# Fitting a nanobody to the thioesterase YbgC

The site on YbgC, an acyl-CoA thioester hydrolase from Bacillota, mixes greasy helical side chains with polar groups and exposed backbone. A binder must cover the nonpolar surface without stranding groups that need hydrogen bonds. Structures and outcomes here are all computer predictions, unconfirmed by experiment.

Target sequence: MFLKPYIRTAYYYETDQMAIIHHSNYIRWMEEARLDLLNQIGLNYRSIEQANLLIPVLSVSCNYQTLVHYDDTIVIETELEQFNGLRFTLSYKIYSKDRTILHATGSSSHCFLDKNFKPVRLKKDYPVIYQTLLELQNNSIQN

Starting nanobody: EVQLVESGGGVVQPGGSLRLSCVASRILLESLSPAWYRQTPGNQRDWLATIYISGATLYADSVKGRFTVSRDNAKNTVYLQMNSLRPEDTALYYCRDLLSIYWGQGTLVTVSS

Predicted starting complex, target first:
């Protein structure tokens, strides 16, 4: 599957008093990358809301390795690490523009809920979503 | 509510070709990510191919190289071009969107001598 990575510029307003990008913005960047991946397959917020689906974040983590400064271009590669039919885990690698520097890594976990906050049976009720996540996991499998 | 209607099924000889159509109504196809499935009697529906809103495509290994999914947004239609057809491709074929919770009626393809 050939989904595009997320690319953005780190902005001046995202810096802290030390003139580096504040660590909280990396969490926001991961959200942007996740939404971009979902948009590429048709799981944008408007479409999900119209289908009465929720995709809550269950956990998030970020490990910071090298500094980002404003006006830097970053590239975020998002991969589906695990999918068990109900829950999925994403990993994030935040790189410099040329991908020679790894700025941070992260992970997040998610599930699908209906409007009553009950688990959705994706295989039965949304088989195209189910198949999509299976194929994304297969491309991410490392042995 | 997304409404997709399958058509273009028929009888074809082994080695032949057939193009199925999936027409969207009540919504523009360019906002959908439909997939093709097929089903034989007594079996589960098998996924064949998906075309995403981004234009990316995925194929099941069983049909890769023989089947091609495409979209024509001006006609609000997704196509499944099936080439080098085999008797085991005989099935009822369905088109279903990423966010749809319903199956359509399907279109029957029969591959026989």

Numbering runs sequentially along each chain, not by an antibody scheme. Initially, the binder's CDR2 lies against target Q40 to G42, while its CDR3 and framework cover the region around target P127 and V128. Each binder mutant is compared with the baseline, the best design so far.

## A to N at position 56, L to M at position 98, L to F at position 99

Is this mutant a stronger binder?

Result: No, it is predicted to be far weaker.

In the baseline, binder A56 grazes target F2 and L3, L98 rests on target L43, V128 and I129, and L99 meets target S47 and A51. The mutant has no reliable pose, so contacts cannot explain the loss.

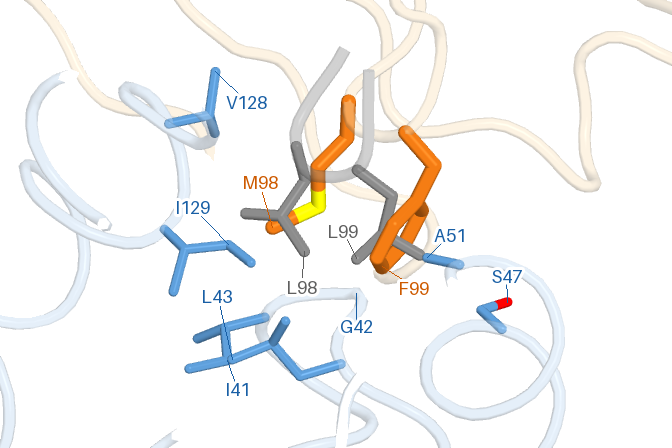
L to F at 99 and L to M at 98 near target L43, A51 and V128, with old side chains gray, new ones orange and target residues blue. In every panel, a dashed line is a polar contact in that particular model; some don't hold up in repeat predictions, and the text doesn't count them.

## Y to F at position 52, L to F at position 99

Would you expect these replacements to help the binder engage the target?

Result: No, they should hinder it greatly.

Binder Y52 hydrogen-bonds to target T132, which phenylalanine's side chain cannot do, and position 99 gains bulk. With no trustworthy pose, the cause stays open.

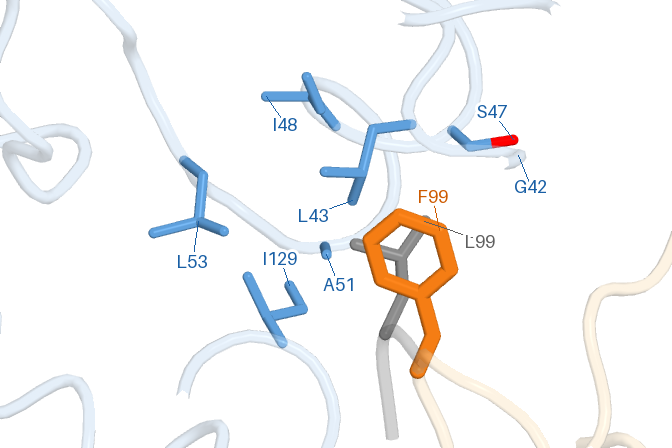
L to F at 99 near target S47, I48 and A51.

## Y to F at position 52, I to R at position 101

Briefly: this pair and binding?

Result: Predicted binding is impaired.

Binder F52 still touches target I41 and T132 but loses the hydrogen bond, and binder Y37 loses its bond to the target's P127 backbone. Binder R101 stays on target Y126 and adds a bond to the D125 backbone. The missing hydroxyl plausibly outweighs the gains.

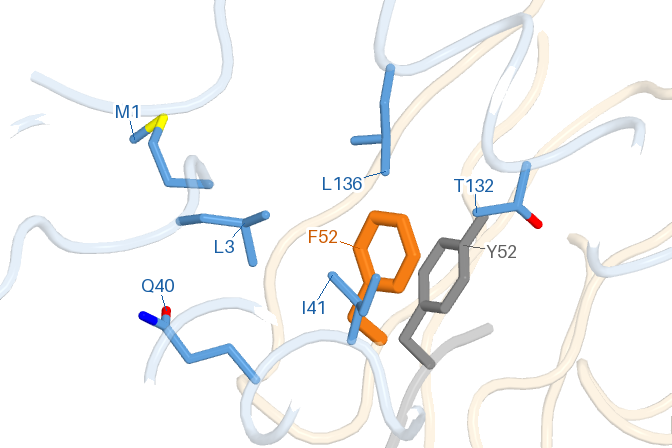
Y to F at 52 near target I41, T132 and L136.

## L to A at position 58, I to R at position 101

Could these replacements weaken the interaction?

Result: Unlikely; they are predicted to strengthen it, and this mutant becomes the baseline.

Binder A58 keeps target E135 and trades M1 for I141, while R101 still lies on target Y126. Binder Y52 also reaches I141, and T57 forms a backbone hydrogen bond with target Q142. A smaller residue at 58 may let the target's C-terminal tail settle against CDR2, though neither replacement is tested alone.

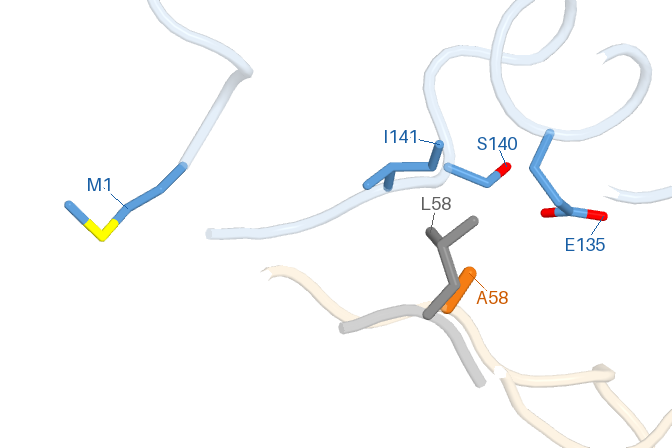
L to A at 58 near target M1, E135 and I141.

## T to L at position 57, R to N at position 96, L to V at position 98

Does this mutant bind more strongly?

Result: No, the prediction is much weaker binding.

Binder L57 and V98 preserve their predecessors' contacts, but N96 no longer reaches target P127 or the D125 backbone. Binder Y37 and Y52 also lose their hydrogen bonds. Arginine's long reach may help seat the whole interface.

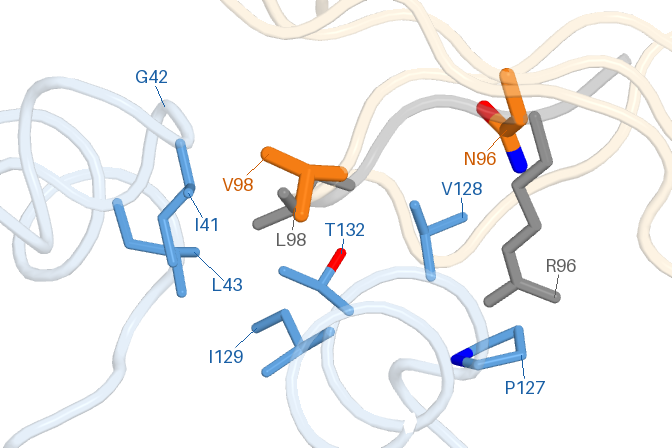
L to V at 98 and R to N at 96 near target L43, P127 and V128.

## R to F at position 96, D to L at position 97, L to Q at position 99

Would you expect these changes to help engagement?

Result: No, they should hinder it severely.

No credible pose emerges. Phenylalanine cannot donate binder R96's hydrogen bond to target D125, and glutamine brings polarity beside target A51; either might hurt. Binder D97 has little contact to lose.

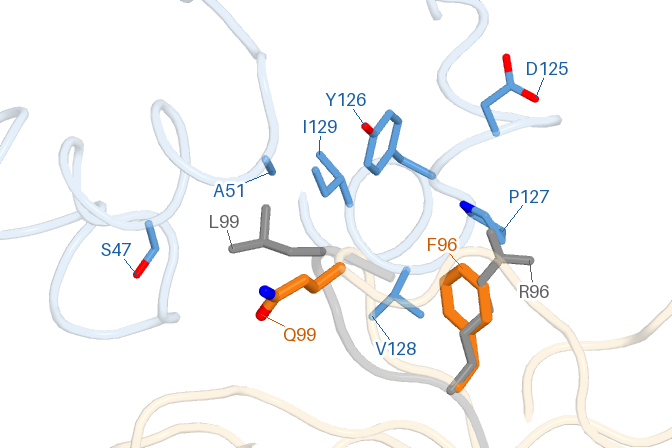
L to Q at 99 and R to F at 96, laid onto the baseline's pose, near target A51, D125 and P127.

## I to D at position 53, A to N at position 56

In short: what happens to binding?

Result: It is sharply impaired in the prediction.

Binder I53 sits against target Q40, I41 and G42, whereas D53 only skims this area, and binder S33 loses its bond to the I41 backbone. A carboxylate probably suits these backbone carbonyls poorly. Binder N56 settles against target L3, I141 and Q142 without rescuing the mutant.

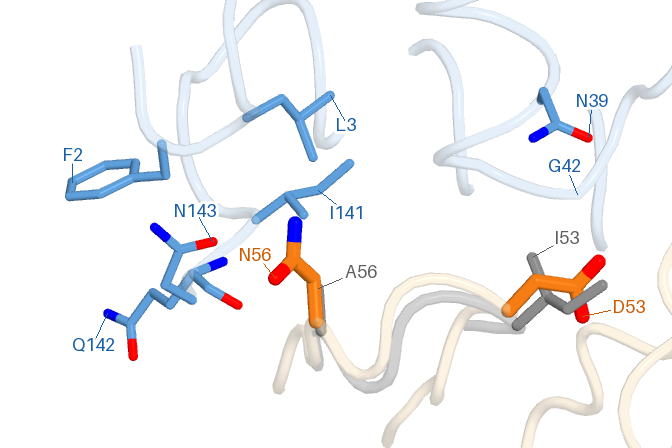
A to N at 56 and I to D at 53 near target N39, G42 and Q142.

## Y to V at position 52, S to Y at position 54, L to I at position 98

Could this trio weaken the interaction?

Result: Yes, it likely weakens it greatly.

The replacements remove the binder hydroxyl bonded to target T132, put a large ring where serine bonds to the target's Q40 backbone, and shift the branching at 98. Lacking a dependable pose, we cannot apportion blame.

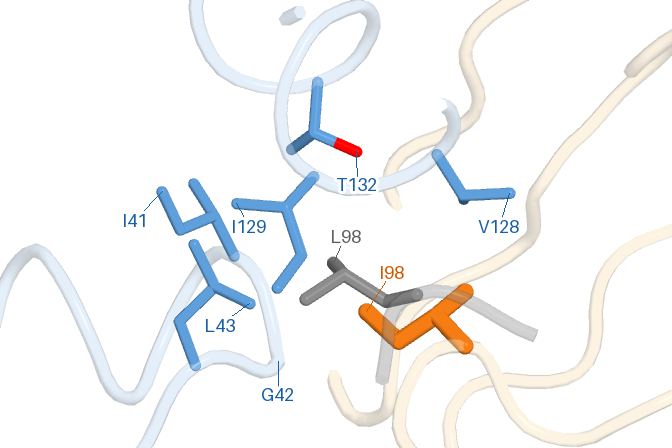
L to I at 98 near target L43, V128 and I129.

## A to N at position 56, T to I at position 57, L to F at position 99

Is this combination a stronger binder?

Result: No, it is computed to be far weaker.

Binder T57 bonds to target Q142 through its backbone, which isoleucine could also do, while positions 56 and 99 both grow. The pose is too uncertain to reveal the problem.

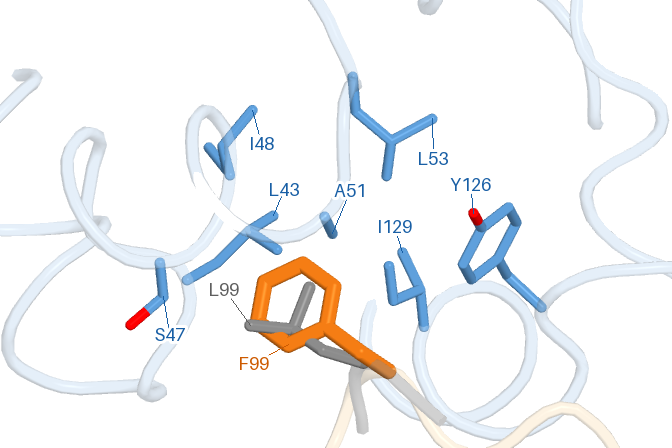
L to F at 99 near target L43, A51 and L53.

## I to V at position 53, L to Y at position 98

Would you expect this pair to help the binder engage?

Result: No, it should hinder engagement.

The shorter binder V53 keeps target G42 but gives up Q40 and I41. Binder Y98 retains leucine's partners and adds G42, yet binder Y52 loses its bond to target T132. The bulky ring may displace its neighbours.

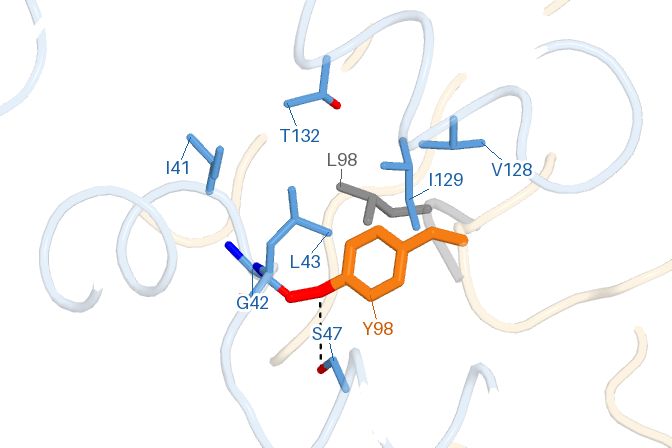
L to Y at 98 near target G42, L43 and T132.

## S to V at position 33, T to L at position 50, T to N at position 57

Briefly: these replacements and binding?

Result: They heavily impair modelled binding.

Valine lacks the hydroxyl that binder S33 can offer the target's I41 backbone, and leucine enlarges a residue that only brushes target V128. No convincing pose is available to test these explanations or the role of N57.

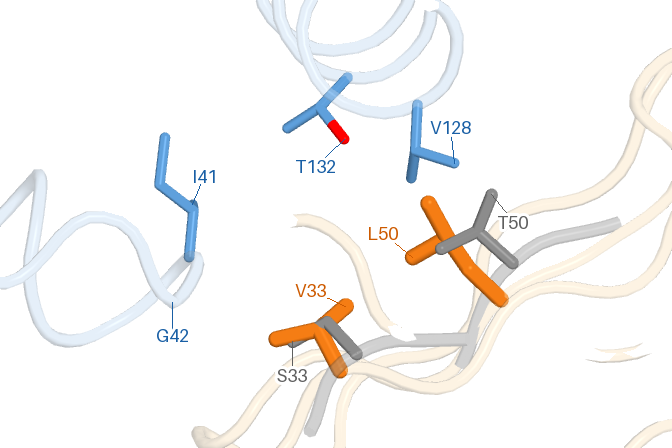
S to V at 33 and T to L at 50 near target I41 and V128.

## I to T at position 53, T to I at position 57, L to M at position 98

Might these changes weaken the interaction?

Result: Unlikely; it should stay similar, so the baseline is kept.

Binder T53 trades some packing for hydrogen bonds to the backbone of target N39, Q40 and G42. Binder I57 keeps the backbone bond to target Q142, and M98 extends to target T132. Gains and losses may cancel.

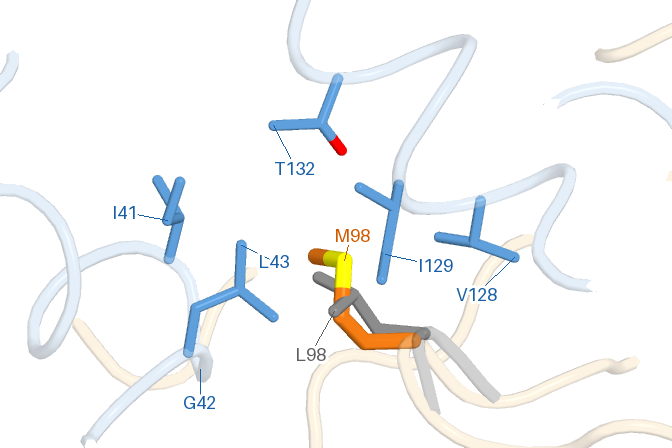
L to M at 98 near target L43, I129 and T132.

## A to G at position 35, S to R at position 54, D to L at position 97

Is this mutant a tighter binder?

Result: No, it is expected to be much weaker.

Glycine removes binder A35's methyl from target V128, arginine replaces the compact serine at target Q40, and position 97 loses its charge. Without a reliable pose, these remain only suspects.

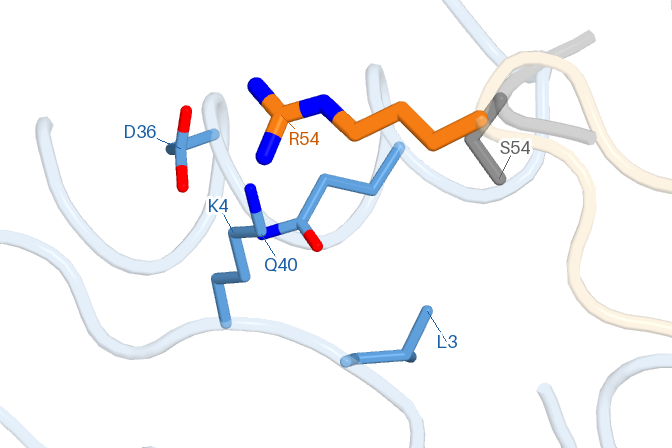
S to R at 54 near target K4, D36 and Q40.

## A to N at position 56, L to M at position 98, L to F at position 99

Would you expect this trio to help engagement?

Result: Yes, it should help, and this mutant becomes the baseline.

Binder N56 hydrogen-bonds to target N143 and the Q142 backbone. Binder M98 adds target G42 and T132, while F99 reaches beyond S47 and A51 to the target's nonpolar L43, I48, L53 and I129.

The same replacements fare badly in the starting design, so their effect depends on binder A58, R101 or both. Perhaps the repositioned target tail gives N56 its partners.

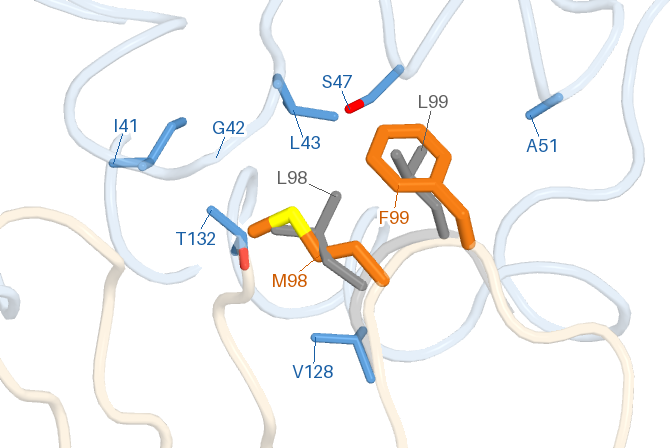
L to F at 99 and L to M at 98 near target L43, A51 and T132.

## I to T at position 53, R to F at position 96, F to P at position 99

In brief: the effect on binding?

Result: A large predicted impairment.

Binder T53 appears tolerable in an earlier mutant, so suspicion falls on losing R96's bond to target D125 and F99's broad packing. Proline also constrains the loop. The uncertain pose settles none of this.

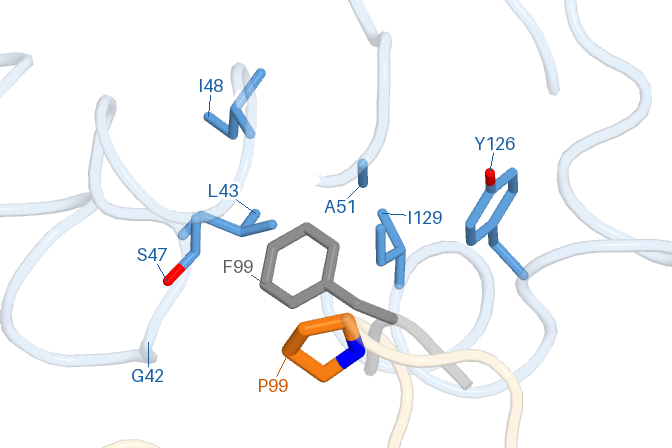
F to P at 99, laid onto the baseline's pose, near target L43, I48 and A51.

## N to Q at position 56, R to M at position 96, M to W at position 98

Could these replacements weaken binding?

Result: Yes, they likely weaken it severely.

Glutamine lengthens the binder amide that meets target N143, methionine lacks arginine's hydrogen-bond donors, and tryptophan may crowd target L43 and V128. No dependable pose distinguishes these possibilities.

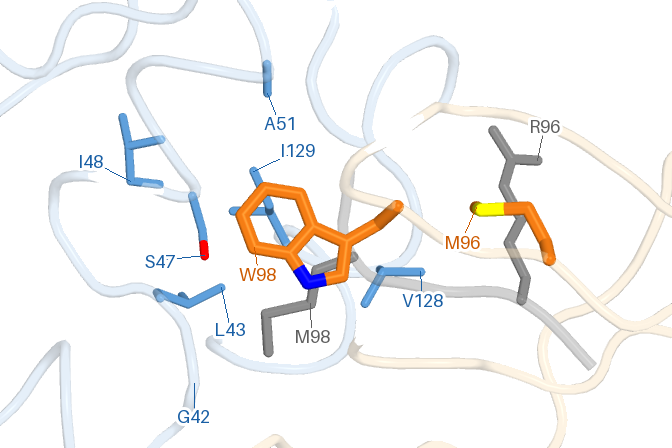
M to W at 98 and R to M at 96 near target L43, V128 and I129.

## What this target wants from a binder

The best design carries N56, A58, M98, F99 and R101. It is predicted to bind better than the starting nanobody, with a confidently modelled interface.

Final sequence: EVQLVESGGGVVQPGGSLRLSCVASRILLESLSPAWYRQTPGNQRDWLATIYISGNTAYADSVKGRFTVSRDNAKNTVYLQMNSLRPEDTALYYCRDMFSRYWGQGTLVTVSS

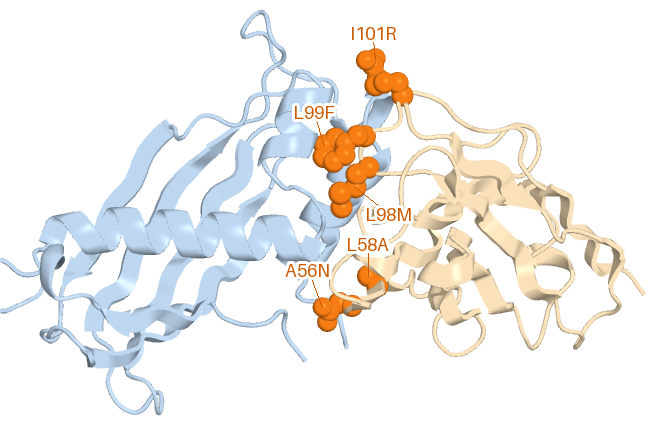
The whole final complex, with the target pale blue, the binder pale orange and side chains that differ from the start as orange spheres.

The predictions favor a nonpolar centre: flexible M98 and aromatic F99 on the target patch around L43 and I129, with binder A35, Y37 and W103 covering target P127 and V128.

Around it, they favor well-placed hydrogen bonds: small hydroxyl residues at binder 33 and 54 for the target's I41 and Q40 backbone, Y52 for target T132, and R96 for the D125 backbone. Binder R101 forms a salt bridge with D125 in the final model. At the target's tail, they favor a small residue at binder 58, a short amide at 56 and backbone pairing through 57.

They disfavor replacing binder Y52 or R96, a negative charge at 53, bulk at 54 and large rings at 98. Since every mutant combines replacements, these preferences are inferences, and a combination that fails on one baseline can help on another.